Designing a minibinder for a Tubby C-terminal domain

An arginine on one of the target's strands stands out at this site, offering a positive charge beside a stretch of nonpolar side chains. The target is the Tubby C-terminal domain-containing protein of Conidiobolus coronatus, and an 82-residue minibinder meets it mainly through its second and third helices. All structures and effects here come from computation, not from experiment.

Target sequence: MTAQFVYMVNTAEGIKSDKFIIRGPIDEVYKFQKSSWLKYNLLIDEDIEIVKVNRDTPLSYIYKLKILNNTNLINIKLYCKPFSNYKIVGSYRDETSSKDISWAWLPSNDNSGCFILTDNNNHSCNLVLARMCGLSLEDLDSGILCITQNVEEYLHLVILITSCLIWEIKS

Starting binder: MTAEELLRQLEESAREYERMLKSISSSSGTSSSRILRQILRHLKAAIALVKDMMADGESDETINELVREIFRQIARLLEEIN

Folding the sequences together gives this model.
Amino acid sequence: MTAQFVYMVNTAEGIKSDKFIIRGPIDEVYKFQKSSWLKYNLLIDEDIEIVKVNRDTPLSYIYKLKILNNTNLINIKLYCKPFSNYKIVGSYRDETSSKDISWAWLPSNDNSGCFILTDNNNHSCNLVLARMCGLSLEDLDSGILCITQNVEEYLHLVILITSCLIWEIKS
Amino acid sequence: MTAEELLRQLEESAREYERMLKSISSSSGTSSSRILRQILRHLKAAIALVKDMMADGESDETINELVREIFRQIARLLEEIN
């Protein structure tokens, strides 16, 4: 049996800064906001900020992520270079362990609108960490993100926020 | 269930919600129609996801777990209507 962690994502209604409402696998609710040209947030329970996202300039393809509820996640960045895959880099470091993050969101199949998340440090190229579909399909303003049990739970917010950013960029 | 049977189940569910939306559209139920459209769009995203997983050779067991969780979350959306 393989557990899947499913996030159901919808376009938000109301004020323009609110982009997505997300329901997670334990029925928690997130809100993804674009608060300015350079700033995005992820909130839980309506108003508790848990992720901050910053760009240095409106032309930067680098999104700097701060996971507020886990200070062991260090220098997390999403690279959205044109005509390239979306790359996630950073590190996790605690008293006993150190792990480098080097992941990529890749198109899964031509014109499917689905993306798979793979680990560039793991030479087992068939290991899928996550999948996202929807929003980039015609007539969809809803999407699904699933994260496999191969991803530690403390990393789920990194995957969720990068999926939201990619969906917002492509919309 | 096989991935093929699950895909048929998802497609049948999507057709059912399409029929419900057509019926409500003629009677003007705005908030109910919004939630039903949301469910239909999730079902369509799920269909795309399952097809993608089948193309990658994912196991029936993995696809079953995903579809079960998707239906669980759809049931939660239906509770918001009631």

Each variant is built on and compared with the reference, the best design so far. Replacements are always in the binder.

What does R to Q at position 76 do? This helix 3 arginine lies against target D27 and forms a salt bridge with it. Predicted affinity is about the same, so the reference stays. Glutamine keeps the contact without the charge, suggesting that this salt bridge is dispensable.

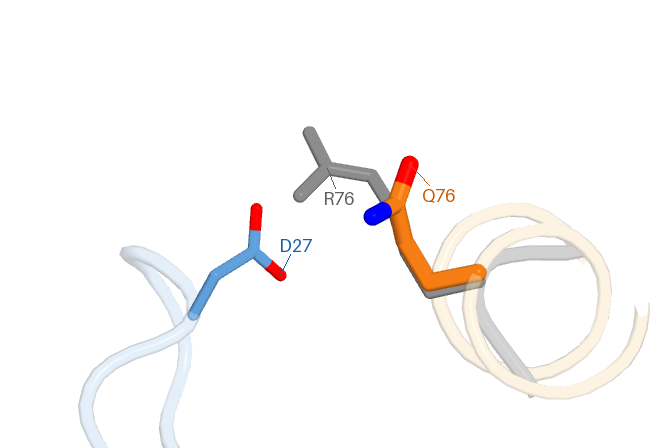
R to Q at position 76 beside target D27, with the old side chain gray, the new one orange and target residues blue. These views use one predicted model apiece and draw its polar contacts as dashes; only those that persist from model to model count as bonds in the text.

How does E to Y at position 61 fare? The glutamate, in helix 3, touches target M1 and hydrogen bonds to its backbone. Predicted binding hardly moves, and the replacement is left behind. Tyrosine only grazes M1, so the lost bond to this chain end probably counts for little.

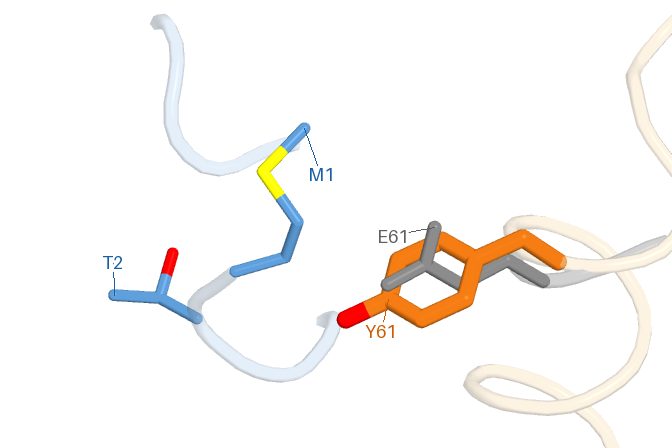
E to Y at position 61, with target M1 and T2.

And E to S at position 65? This helix 3 glutamate rests on target T2. The replacement is predicted to boost binding, and the variant becomes the reference. Serine hydrogen bonds to the backbone of target T2 and Q4, which a short polar side chain seems well placed to reach.

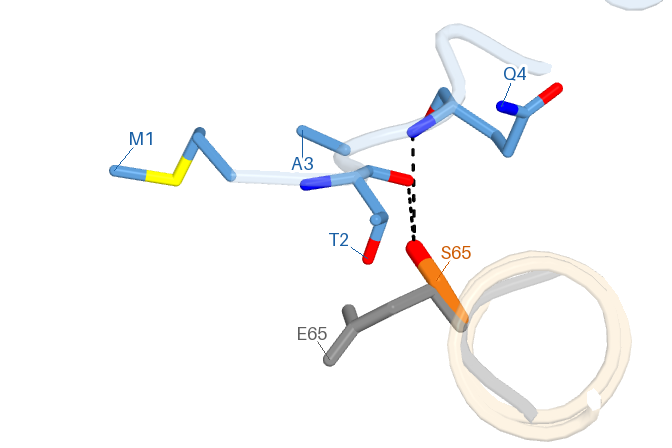
E to S at position 65, with target M1 through Q4.

What comes of H to Y at position 42 with L to Q at position 66? In helix 2, the histidine contacts target M8 and S142 and hydrogen bonds to N10; in helix 3, the leucine meets target C146. Predicted affinity is far lower, and the pair is dropped. Tyrosine adds contact with target V9 but loses the hydrogen bond, while glutamine sets a polar group against C146. Either could be responsible.

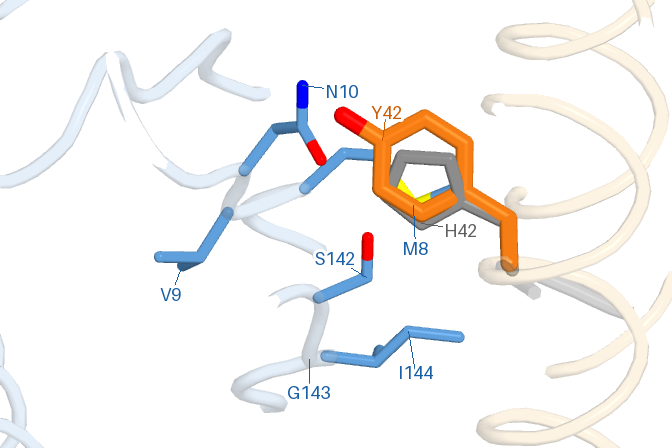
H to Y at position 42, with target M8, V9, N10 and S142.

What about E to R at position 61 with L to T at position 66? The binder's glutamate now leans on target T2, and its leucine on C146. Together the replacements are predicted to diminish binding, so neither is kept. Arginine still meets T2, but threonine only brushes target Q4, V6 and C146. Lost nonpolar contact is a plausible cause, though the effects are not separated.

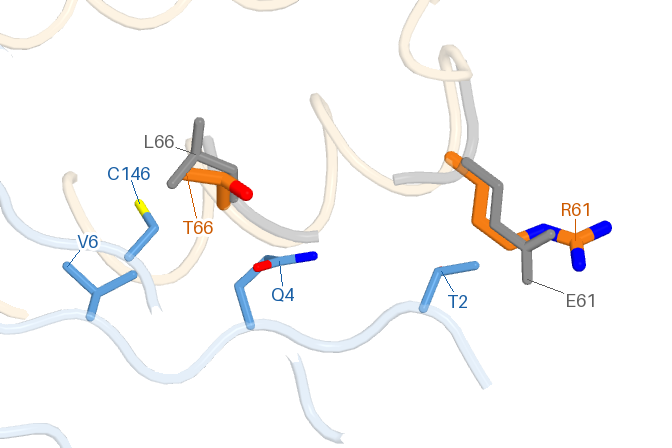
L to T at position 66 and E to R at position 61, with target T2, Q4, V6 and C146.

What follows from R to K at position 34 with A to Y at position 46? Both sit in helix 2, the arginine just reaching target E13 and the alanine just reaching I144. Predicted affinity falls sharply, and the variant is discarded. It cannot be placed reliably on the target, so any explanation, such as crowding by tyrosine, is a guess.

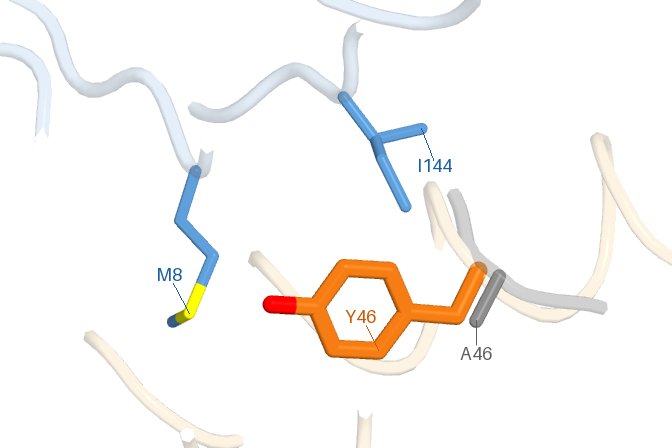
A to Y at position 46, with target M8 and I144.

How about R to F at position 72? This helix 3 arginine hydrogen bonds to the backbone of target P25 and forms a salt bridge with D27. The reference holds, as predicted affinity is lower. Phenylalanine can make neither interaction and finds no lasting contact, which likely explains the loss.

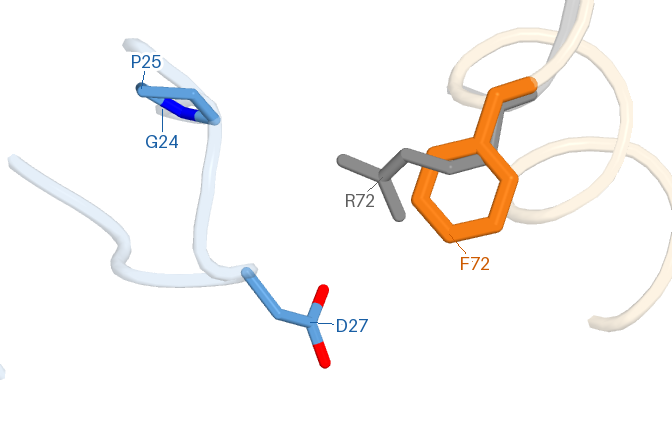
R to F at position 72, with target G24, P25 and D27.

What happens with S to H at position 65 and I to M at position 70? The serine bonds to the backbone of target T2 and Q4, and the helix 3 isoleucine covers target M8 and I144. The pair is predicted to diminish binding and is set aside. Histidine spreads over T2, A3 and Q4 but bonds only to Q4, while methionine keeps the same partners. Binder L66 also leaves target C146, so no single cause stands out.

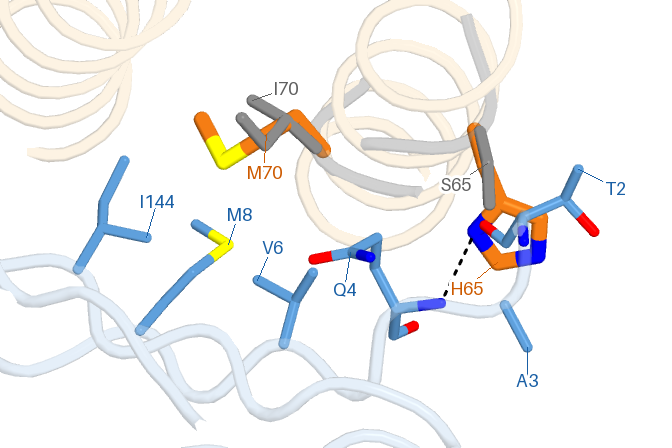
S to H at position 65 and I to M at position 70, with target T2, Q4, M8 and I144.

Where does R to H at position 72 lead? Again the arginine starts out linked to target P25 and D27. Predicted affinity is lower, leaving the reference in place. Histidine, like phenylalanine, makes no persistent contact, suggesting that arginine's reach and charge matter here.

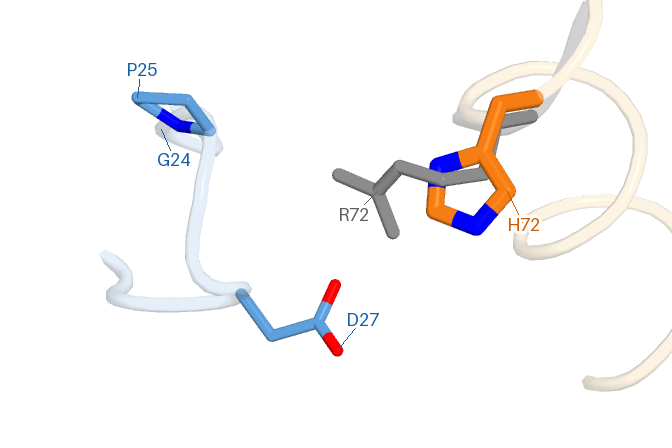
R to H at position 72, with target P25 and D27.

What is the effect of H to R at position 42? The histidine sits against target M8 and S142 and bonds to N10. This replacement is predicted to diminish binding greatly and is not kept. Arginine retains only M8. As with tyrosine, the hydrogen bond disappears, so the compact polar ring may fit in a way larger side chains cannot.

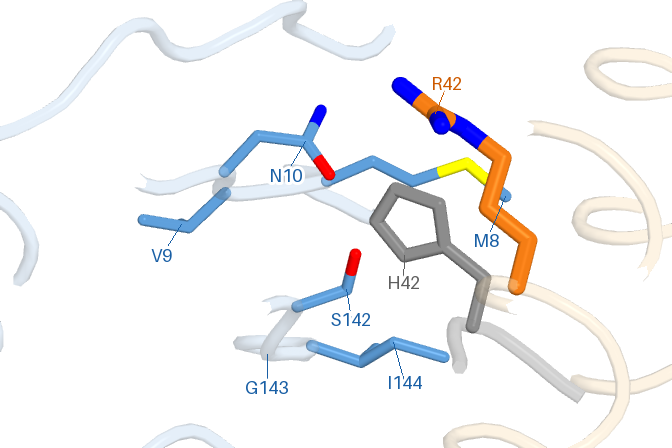
H to R at position 42, with target M8, N10 and S142.

How does L to F at position 49 turn out? This helix 2 leucine nestles among target R131, C133, I144 and C146. Predicted affinity is much lower, and leucine stays. Phenylalanine keeps those neighbours and adds target M132, so missing contacts are not the explanation. The rigid ring may be too bulky.

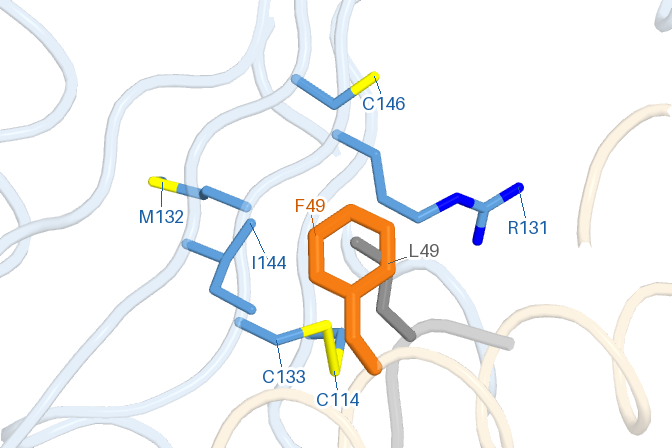
L to F at position 49, with target R131, M132, C133, I144 and C146.

And E to D at position 69? The glutamate, in helix 3, lies on target V6. With predicted affinity lower, the variant is dropped. Aspartate still touches V6, but binder I70 loses target M8 and binder D56 loses its bond to target N109. The shorter side chain may shift how the binder sits.

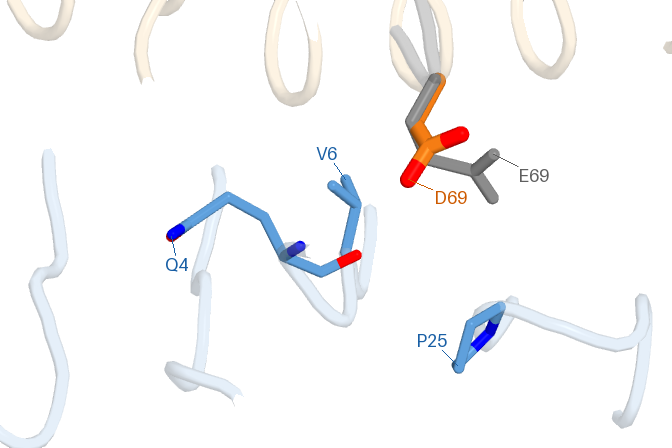
E to D at position 69, with target Q4, V6 and P25.

What does M to Y at position 53 bring? This helix 2 methionine rests against target R131. The replacement is predicted to diminish binding and goes no further. Tyrosine keeps R131 and gains a hydrogen bond to target Q4, while binder D56 loses its bond to target N109. These contacts do not clearly explain the result.

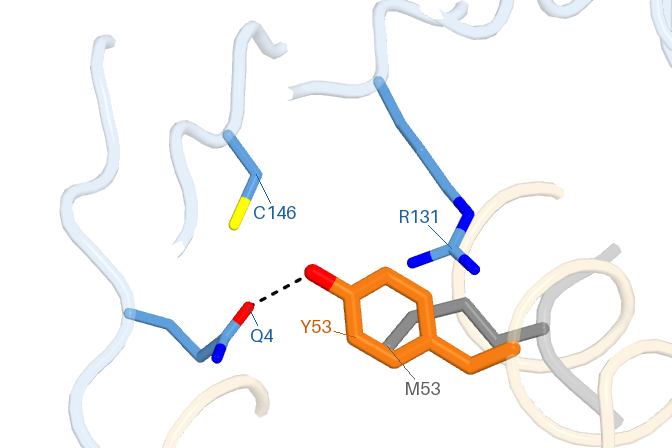
M to Y at position 53, with target Q4, R131 and C146.

What about L to R at position 77? The leucine, in helix 3, scarcely reaches target R23. Predicted affinity is higher, making this the new reference. Arginine lies against R23 despite their like charges, and binder H42 gains hydrogen bonds to the backbone of target V9 and G143. Other contacts are lost, but a small repositioning may be favorable overall.

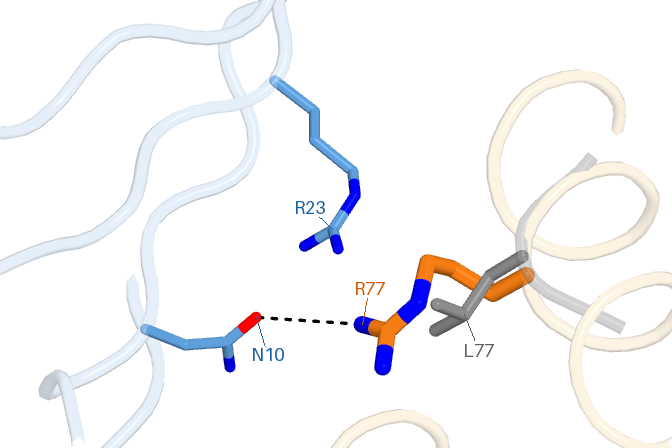
L to R at position 77, with target N10 and R23.

What comes of A to V at position 45 with D to S at position 52? In helix 2, the alanine touches target I144; the aspartate bonds to target S108 and N109, contacts C114 and forms a salt bridge with R131. The pair is predicted to boost binding, and both are carried forward. Valine reaches target C133, G134, D139, S142 and G143 as well as I144. Serine gives up the salt bridge and bonds to S108 and D110. Fuller packing and less negative charge near D110 could each contribute.

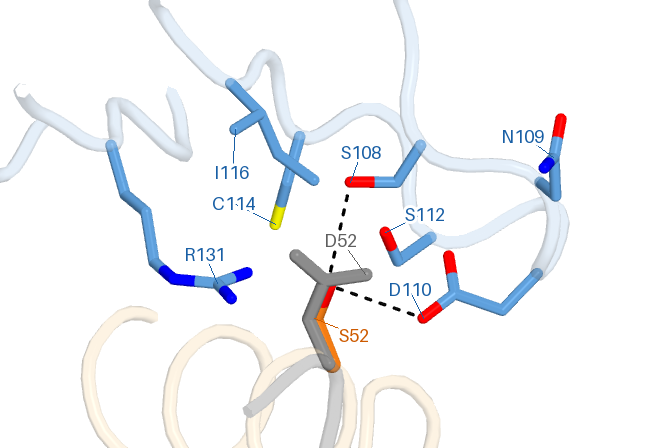
D to S at position 52, with target S108, N109, D110, C114 and R131.

How does R to Y at position 41 fare? This helix 2 arginine forms a salt bridge with target D141. Predicted affinity is essentially unchanged, as is the reference. Tyrosine lies against target L140 and D141, perhaps making up in packing what it loses in charge.

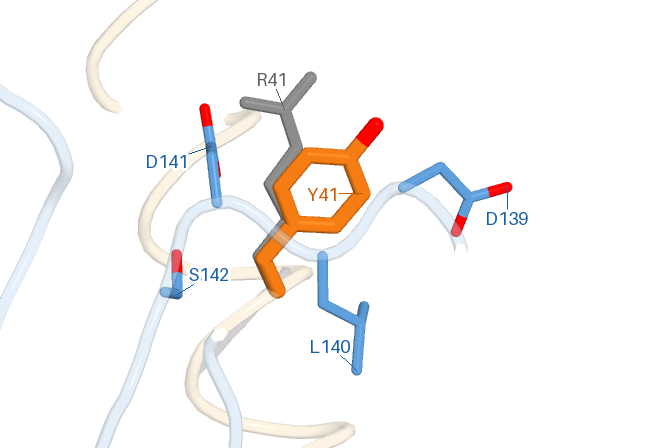
R to Y at position 41, with target L140 and D141.

And A to E at position 48? The alanine, in helix 2, only skims target C114. There is no clear change in predicted binding, so alanine stays. Glutamate also hardly meets C114 and probably points into solvent.

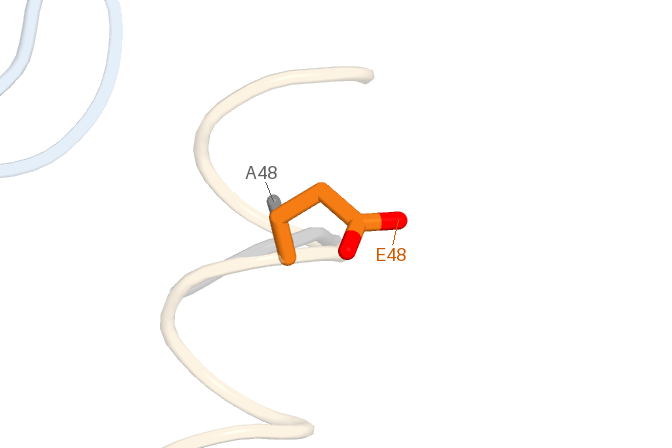
A to E at position 48, with no target residue near enough to draw.

What does A to T at position 46 do? The alanine makes only glancing contact with target I144. Predicted affinity is lower, and the replacement is dropped. Threonine adds no real contact, while binder S65 loses its bond to target Q4 and binder D56 its packing against target R131. Extra bulk may disturb the fit, as is also possible with tyrosine here.

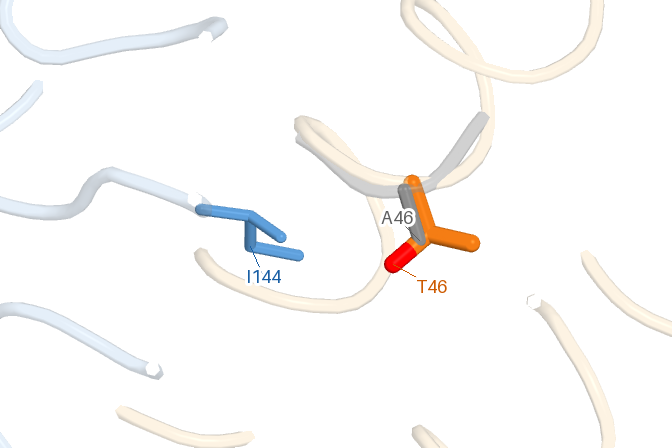
A to T at position 46, with target I144.

The best design carries A to V at position 45, D to S at position 52, E to S at position 65 and L to R at position 77. Its predicted affinity is far higher than at the start, and its interface is modelled with confidence.

Final binder: MTAEELLRQLEESAREYERMLKSISSSSGTSSSRILRQILRHLKVAIALVKSMMADGESDETINSLVREIFRQIARRLEEIN

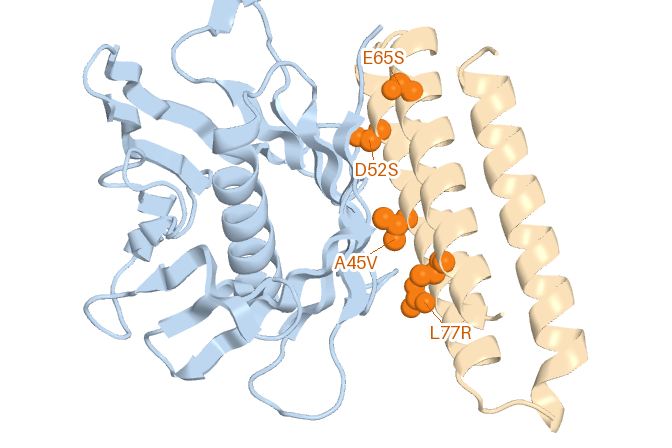
The final complex, with the target pale blue, the binder pale orange and side chains that differ from the start as orange spheres.

What does this target want from a binder? The predictions favor moderately sized nonpolar side chains over its strands: leucine at 49 against target C133 and I144 and, less certainly, valine at 45 and leucine at 66. They also favor well-placed polar groups: histidine at 42 by target V9 and G143, serine at 65 on the backbone of target T2 and Q4, and arginine at 72 reaching target P25 and D27. Arginine at 77 is preferred to leucine, and serine at 52 is favored in combination with valine at 45. Binder M53, D56 and E58 surround target R131.

Positions 41, 48, 61 and 76 tolerate the single replacements tried. The predictions argue against larger side chains at 42, 46 and 49, against tyrosine at 53, phenylalanine or histidine at 72, and shortening the glutamate at 69.